The binder covered a patch of an antibiotic biosynthesis monooxygenase where a helical stretch, mixing hydrophobic and basic side chains, ran into a strand. The starting design was a helical minibinder of 79 residues. Every structure and binding outcome described here was computed, and none was measured.

Target sequence: MATVINRLTVTGDAEEFERILGKITEYMSAQPGFLGHTLYRSRRNPKVYVEIAHWASAEQHRAAMQGDGFRSQVKLLGAHAVPEPDVFVEVESSGRHADGDSGKAESQGGPVAEPVTR

Starting binder sequence: MLKELIKKLKKYMSEKEIENILETAEEIFEDFIKAGKTLEELIEFLKRIYRPIFDDKKAKEIFADVLEEFLKELDKKAQ

The predicted pose of the binder on its target:
Amino acid sequence: MATVINRLTVTGDAEEFERILGKITEYMSAQPGFLGHTLYRSRRNPKVYVEIAHWASAEQHRAAMQGDGFRSQVKLLGAHAVPEPDVFVEVESSGRHADGDSGKAESQGGPVAEPVTR
Amino acid sequence: MLKELIKKLKKYMSEKEIENILETAEEIFEDFIKAGKTLEELIEFLKRIYRPIFDDKKAKEIFADVLEEFLKELDKKAQ
């Protein structure tokens, strides 16, 4: 599993930026291995966006970047934003265990991920 | 020299993938220059866009060198 996080700073027209990014998302969501994404805009600085996308593998994300649906929109993106993408692994996640009743069910120390990095 | 850099990069990516990326860079080059952007802005944009495909620091450095050399040659040709 690969998590791609992209911090984008809008330098051009925001409406055009969102249209271009929407086309990239439309293309990516149809590609093998795409699991989902969320797009955030900073409340403090509305020119800053963060996209978080999940892929079944880094190789499927890499393959998707080779298609014309990505390449055609990337050339337009450069006039409107500065991207800062990278691939991340989850270190920790937290949440509620049960609705209204906590402290039941199997208790394990954080998520169990494949230990591929040493 | 671009040819030697590409030979080194082929240890980490297929020739088809390299060709697709360089073709994309060439297509973007014309639009960037027409919009008044600098060569360095284009190089940095492409390095950022393709950064996620590299796990290996050496591969990323060789890729950056390929981009720089390729785009410098395009820039000379456009002069």
């Amino acid at each position: 599993m690969a998590t791609v996080i992209n911090r984008l700073t809008v330098t051009g027209d925001a409406e055009e930026f969102e249209r271009i990014l929407g086309k990239i998302t439309e293309y990516m969501s149809a590609q093998p291995g795409f699991l989902g994404h969320t797009l955030y805009r900073s409340r403090r600085n509305p020119k800053v966006y963060v996209e978080i996308a999940h892929w079944a593998s880094a190789e499927q994300h890499r393959a998707a970047m080779q298609g014309d649906g990505f390449r055609s929109q990337v050339k337009l993106l450069g006039a409107h934003a500065v991207p800062e993408p990278d691939v991340f692994v989850e270190v920790e996640s937290s949440g509620r265990h049960a609705d209204g009743d906590s402290g039941k069910a199997e208790s394990q120390g954080g998520p169990v991920a494949e230990p591929v990095t040493r | 020299m671009l040819k030697e850099l590409i030979k080194k990069l082929k240890k980490y990516m297929s020739e088809k993938e390299i060709e697709n990326i360089l073709e994309t860079a060439e297509e973007i080059f014309e639009d960037f220059i027409k919009a008044g952007k600098t060569l360095e802005e284009l190089i940095e944009f492409l390095k950022r866009i393709y950064r996620p495909i590299f796990d290996d620091k050496k591969a990323k450095e060789i890729f950056a060198d390929v981009l720089e050399e390729f785009l410098k040659e395009l820039d000379k040709k456009a002069q």

At the outset, the binder's second helix faced target Arg62, Gln66, Arg71 and Lys75, largely through polar side chains. Its third helix lay against a more hydrophobic surface that included target Met65, Phe70, Val74, Pro83 and Pro85. Each step mutated the running best and was compared with it.

The first step changed Phe45 to Met and Arg48 to Lys in the third helix, and predicted binding was much weaker. Phe45 had rested against target Val74, Leu77, Gly78 and Pro83, whereas Met reached only Gly78 and Pro83. Lys48 traded target Val82 and Pro83 for Glu84. Thinner hydrophobic packing was a plausible cause, though either mutation could have been responsible.

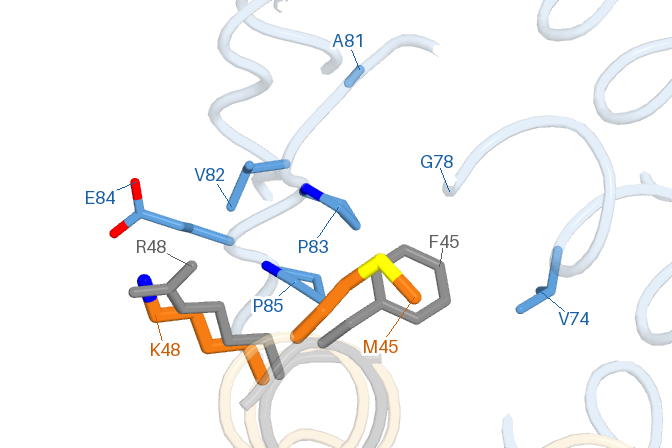
Phe45 to Met and Arg48 to Lys near target Val74, Gly78, Pro83 and Glu84, with old side chains in gray, new ones in orange and target residues in blue. In every panel, a dashed line is a polar contact in that particular model; the discussion ignores those that don't recur across predictions.

Combining Glu27 to Trp, Ile28 to Glu, Phe45 to Tyr and Pro52 to Asn was expected to hurt severely. The variant could not be placed reliably on the target, so its contacts were unknown. It had removed the acid paired with target Arg71 and made three nonpolar interface positions more polar.

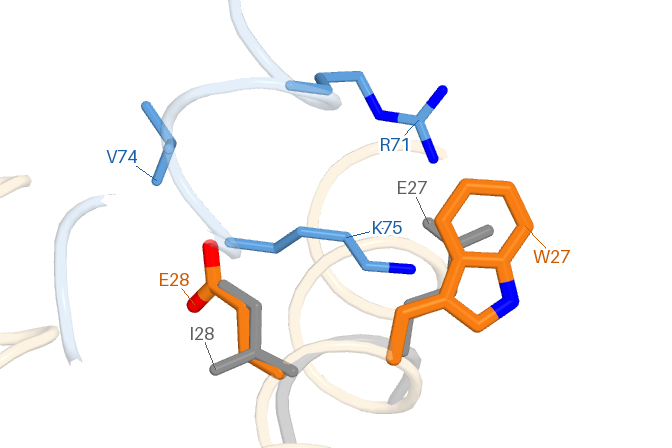
Glu27 to Trp and Ile28 to Glu, overlaid on the earlier design's pose, near target Arg71, Val74 and Lys75.

With Met1 to Gly and Asp31 to Ile, the design outperformed the start in silico and became the running best. Neither residue at position 1 kept a lasting hold on the target. In the second helix, Ile31 met target Lys75, which Asp had not engaged, although binder Phe45 lost touch with target Val74. Ile31 was the likelier contributor, since the hydrocarbon stem of a lysine offers a surface for nonpolar packing.

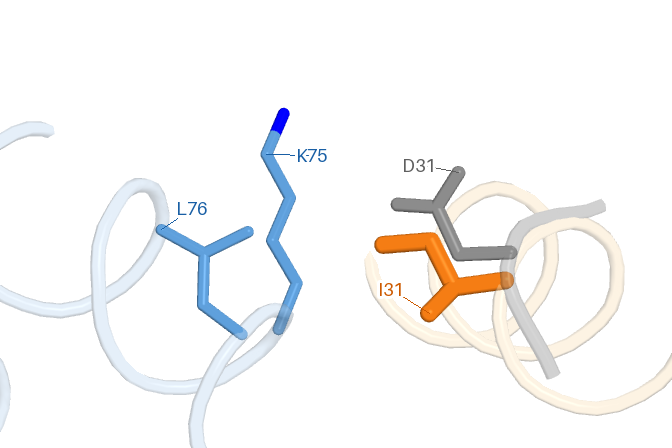
Asp31 to Ile beside target Lys75 and Leu76.

Phe45 to Tyr, made alone, was expected to give a much weaker binder. Tyr formed hydrogen bonds to the target backbone at Val74 and Gly78 but gave up contact with Leu77. The new bonds apparently did not repay the cost of fitting a hydroxyl into this hydrophobic site.

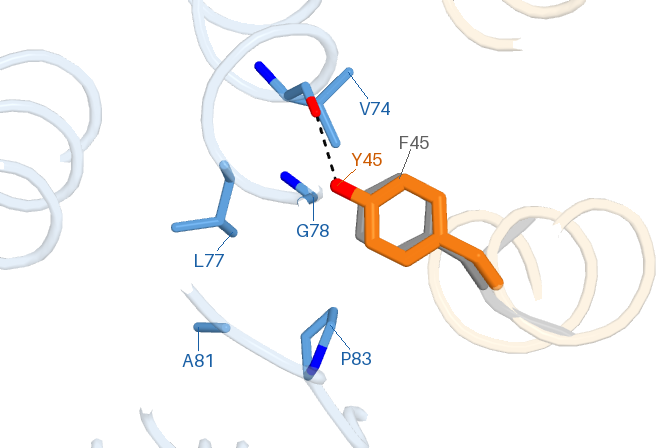
Phe45 to Tyr among target Val74, Leu77, Gly78 and Pro83.

Next came Lys37 to Leu, in a loop, with Ile53 to Leu, in the third helix, and the pair underperformed badly in silico. Position 37 only grazed target Gly78 and Ala79 before and after, and Leu53 kept target Arg62 and Met65 as neighbours. Binder Arg48 even gained a salt bridge to target Glu84, so the contacts left the decline unexplained.

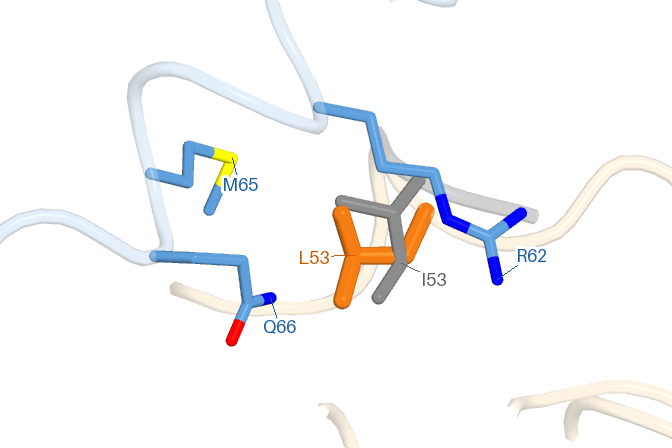
Ile53 to Leu beside target Arg62, Met65 and Gln66.

Predicted binding was far weaker when Pro52, in the third helix, was changed to Arg. The new side chain retained target His61 and Pro85 and added Met65. A long, charged residue probably suited this largely nonpolar spot poorly, despite its greater reach.

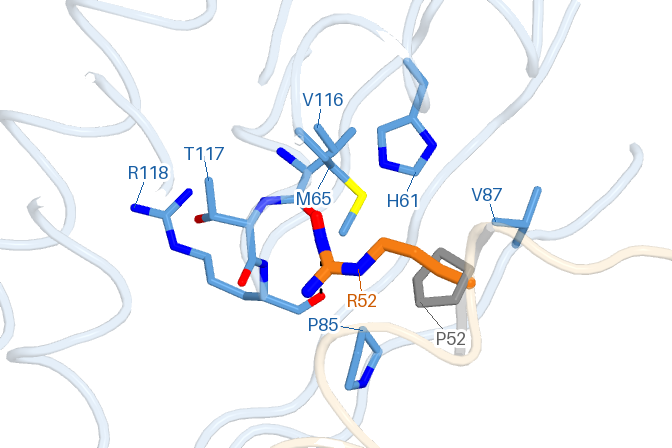
Pro52 to Arg near target His61, Met65, Pro85 and Val87.

Arg48 to Gly with Pro52 to Met was also expected to hurt greatly. Met52 extended beyond target His61 and Pro85 to Met65, Asp86 and Val87, while Gly48 surrendered the arginine's packing against target Pro83 and Glu84. That loss, or glycine's tendency to loosen a helix, may have outweighed anything Met offered.

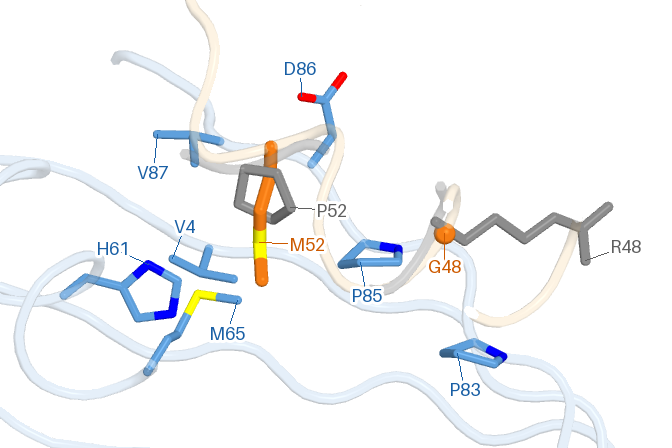
Pro52 to Met and Arg48 to Gly near target His61, Met65, Pro83, Pro85 and Val87.

Ile49 to Leu left predicted binding about the same, and the running best kept Ile. Leu held target Phe70 and Val74 but not Pro83, suggesting that this third-helix position tolerated some change in hydrophobic shape.

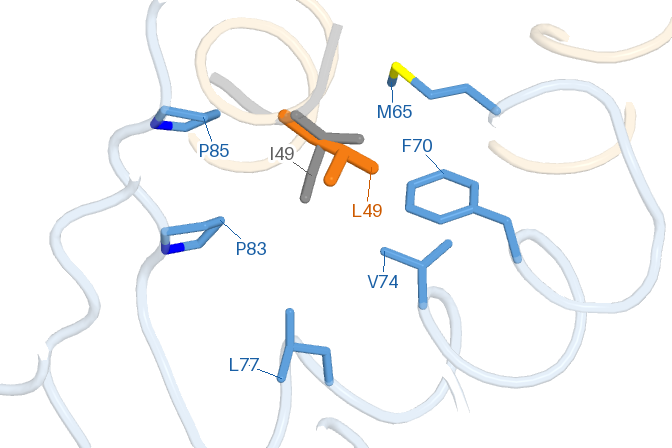
Ile49 to Leu among target Phe70, Val74 and Pro83.

Ile28 to Ala, in the second helix, was expected to help and was carried forward. Ala still touched target Lys75, and the contacts around it shifted. Binder Ile31 reached target Leu76, binder Lys37 met target Ala79, and binder Arg48 formed a hydrogen bond to the backbone of target Pro83. Meanwhile, binder Thr24 lost its hydrogen bond to target Arg71, and binder Pro52 left target His61. The smaller side chain may have let the helices settle more comfortably.

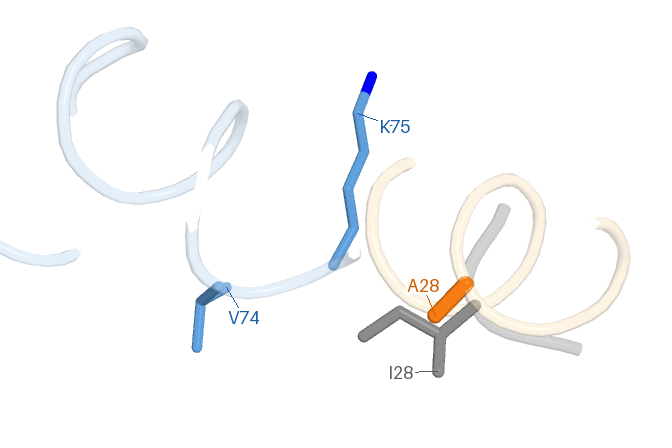
Ile28 to Ala beside target Val74 and Lys75.

A step joining Thr24 to Val, Arg51 to Gly, Pro52 to Ile and Phe63 to Leu was expected to yield a stronger binder, and all four mutations entered the running best. Val24 nestled against target Arg71 and Lys75, which Thr had only skimmed. Ile52 touched target His61, Pro85 and Val87, where Pro had held just Pro85. Gly51 and Leu63 made no persistent target contact. Elsewhere, binder Tyr50 gained target Phe70, while binder Arg48 gained target Pro85 but lost its salt bridge to Glu84. Improved nonpolar packing at 24 and 52 was a reasonable explanation, but no mutation was isolated.

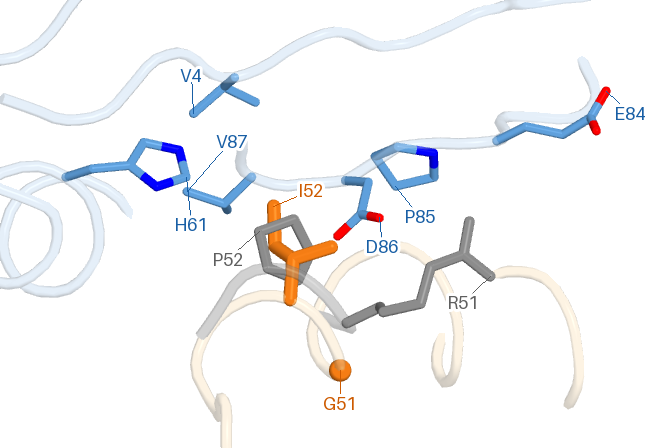
Pro52 to Ile and Arg51 to Gly near target His61, Glu84, Pro85 and Val87.

Asn20 to Asp together with Phe54 to Arg made predicted binding much weaker, and no dependable bound arrangement emerged. Asn20, in the second helix, had hydrogen-bonded to target Gln66 and leaned on Arg71, while the loop residue Phe54 had brushed target Arg62. Losing the amide or bringing a positive charge near Arg62 could each have done harm.

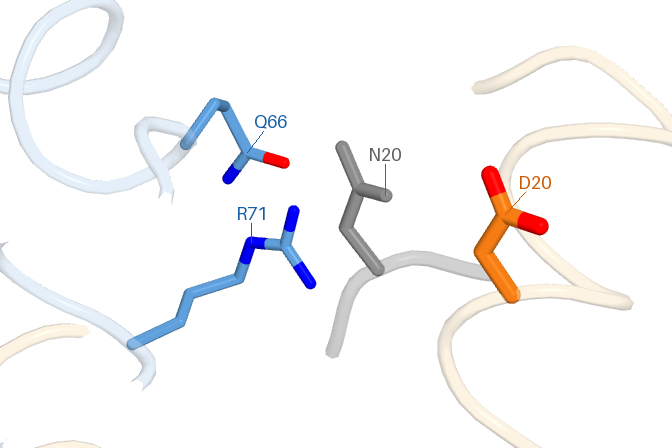
Asn20 to Asp, overlaid on the earlier design's pose, near target Gln66 and Arg71.

The variant carrying Phe32 to Tyr, Arg48 to Gln, Tyr50 to Phe and Ile52 to Leu underperformed in silico. Tyr32 added a hydrogen bond to the backbone of target Gly78, and Phe50 preserved contact with target Met65 and Phe70. Gln48 lost both the hydrogen bond and the packing with target Pro83, and Leu52 exchanged target Val87 for Asp86. A poorer fit along the strand was a possible cause.

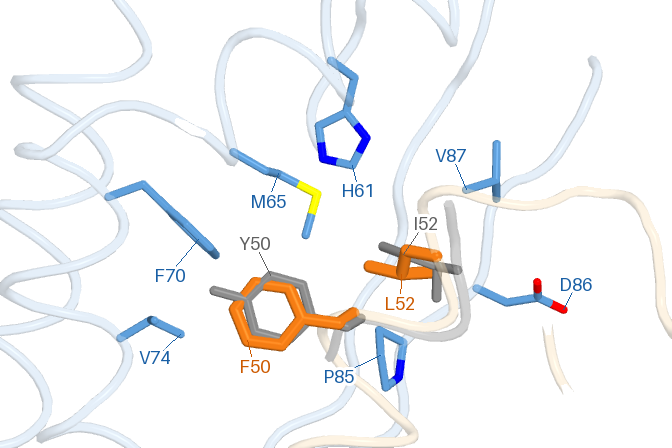
Ile52 to Leu and Tyr50 to Phe near target His61, Met65, Phe70, Asp86 and Val87.

Changing Glu27 to Lys and Ala35 to Leu in the second helix was expected to hurt severely. The binder's position became too uncertain to assign contacts. Glu27 had by then been paired with target Lys75, so the charge reversal may have turned attraction into repulsion. Added bulk at 35, previously just within reach of target Ala79, could also have contributed.

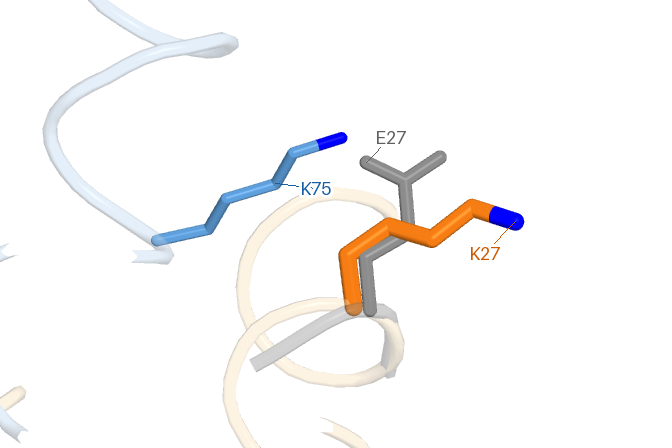
Glu27 to Lys, overlaid on the earlier design's pose, beside target Lys75.

Glu27 to Asp with Lys37 to Glu performed about as well as the running best in silico and was not adopted. Asp27 maintained the salt bridge and packing with target Lys75, suggesting that charge mattered more than length there. Glu37 lost the lysine's hydrogen bond to target Thr11 and most of its contact with Ala79, at no evident net cost.

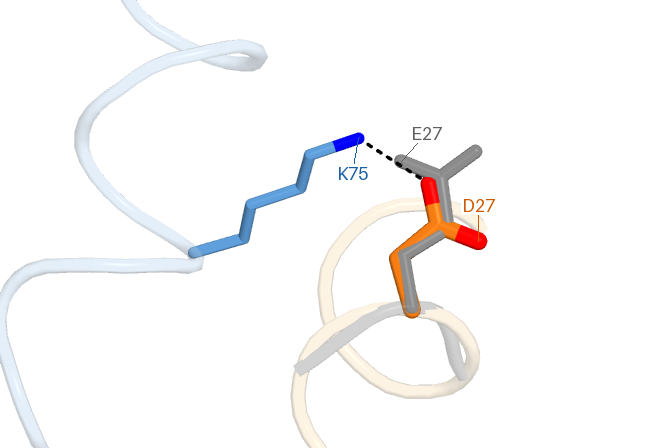
Glu27 to Asp beside target Lys75.

Predicted binding was weaker with Ala28 to Leu and Phe45 to Tyr. Leu28 still met target Lys75, but binder Ile31 lost target Leu76, undoing a contact that had arrived with Ala28. Tyr45 again bonded to the target backbone at Val74 and Gly78 and lost Leu77. Both changes echoed earlier steps, though their shares could not be separated.

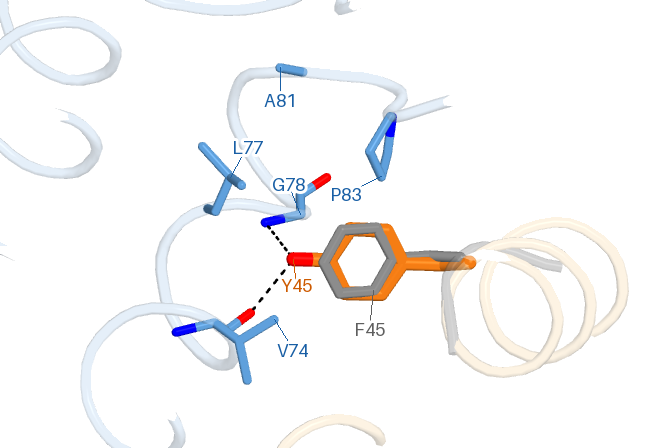
Phe45 to Tyr among target Val74, Leu77, Gly78 and Pro83.

Met13 to Tyr, in the loop after the first helix, was expected to make a weaker binder. Tyr lay against target Arg62, which Met had scarcely reached, so the contacts offered no explanation.

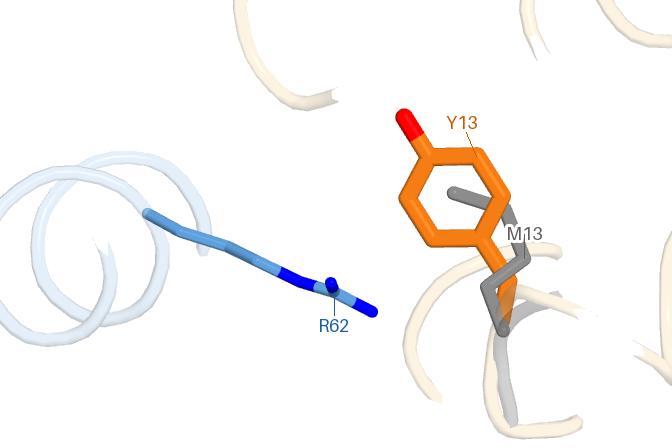
Met13 to Tyr beside target Arg62.

The best design overall carried Met1 to Gly, Thr24 to Val, Ile28 to Ala, Asp31 to Ile, Arg51 to Gly, Pro52 to Ile and Phe63 to Leu. It was expected to be a much stronger binder than the start, and its interface was modelled with confidence.

Final binder sequence: GLKELIKKLKKYMSEKEIENILEVAEEAFEIFIKAGKTLEELIEFLKRIYGIIFDDKKAKEILADVLEEFLKELDKKAQ

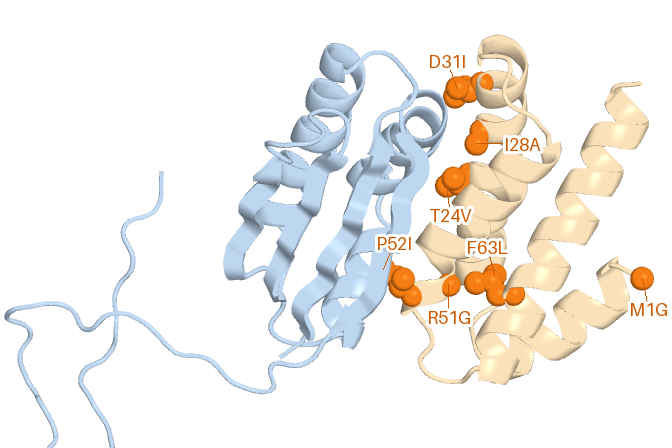
The whole final complex, with the target in pale blue, the binder in pale orange and side chains differing from the start as orange spheres.

The predictions favored a hydrophobic third helix on the binder, with Phe45 against target Val74, Leu77, Gly78 and Pro83, and Ile or Leu at 49 against target Phe70 and Val74. Binder Tyr50 and Ile53 covered target Met65, while Ile52 and Arg48 held the strand. Around target Lys75, they favored a small residue at binder position 28, nonpolar side chains at 24 and 31, and an acid at 27. Binder Glu17, Asn20 and Glu23 supplied polar partners for target Arg62, Gln66 and Arg71, respectively. Evidence was most direct for Ala28 and Phe45, as many other preferences rested on combined mutations or contacts alone. The predictions argued against Tyr at 45 or 13 and Arg at 52 and, less directly, against replacing Arg48 or removing the negative charge at 27.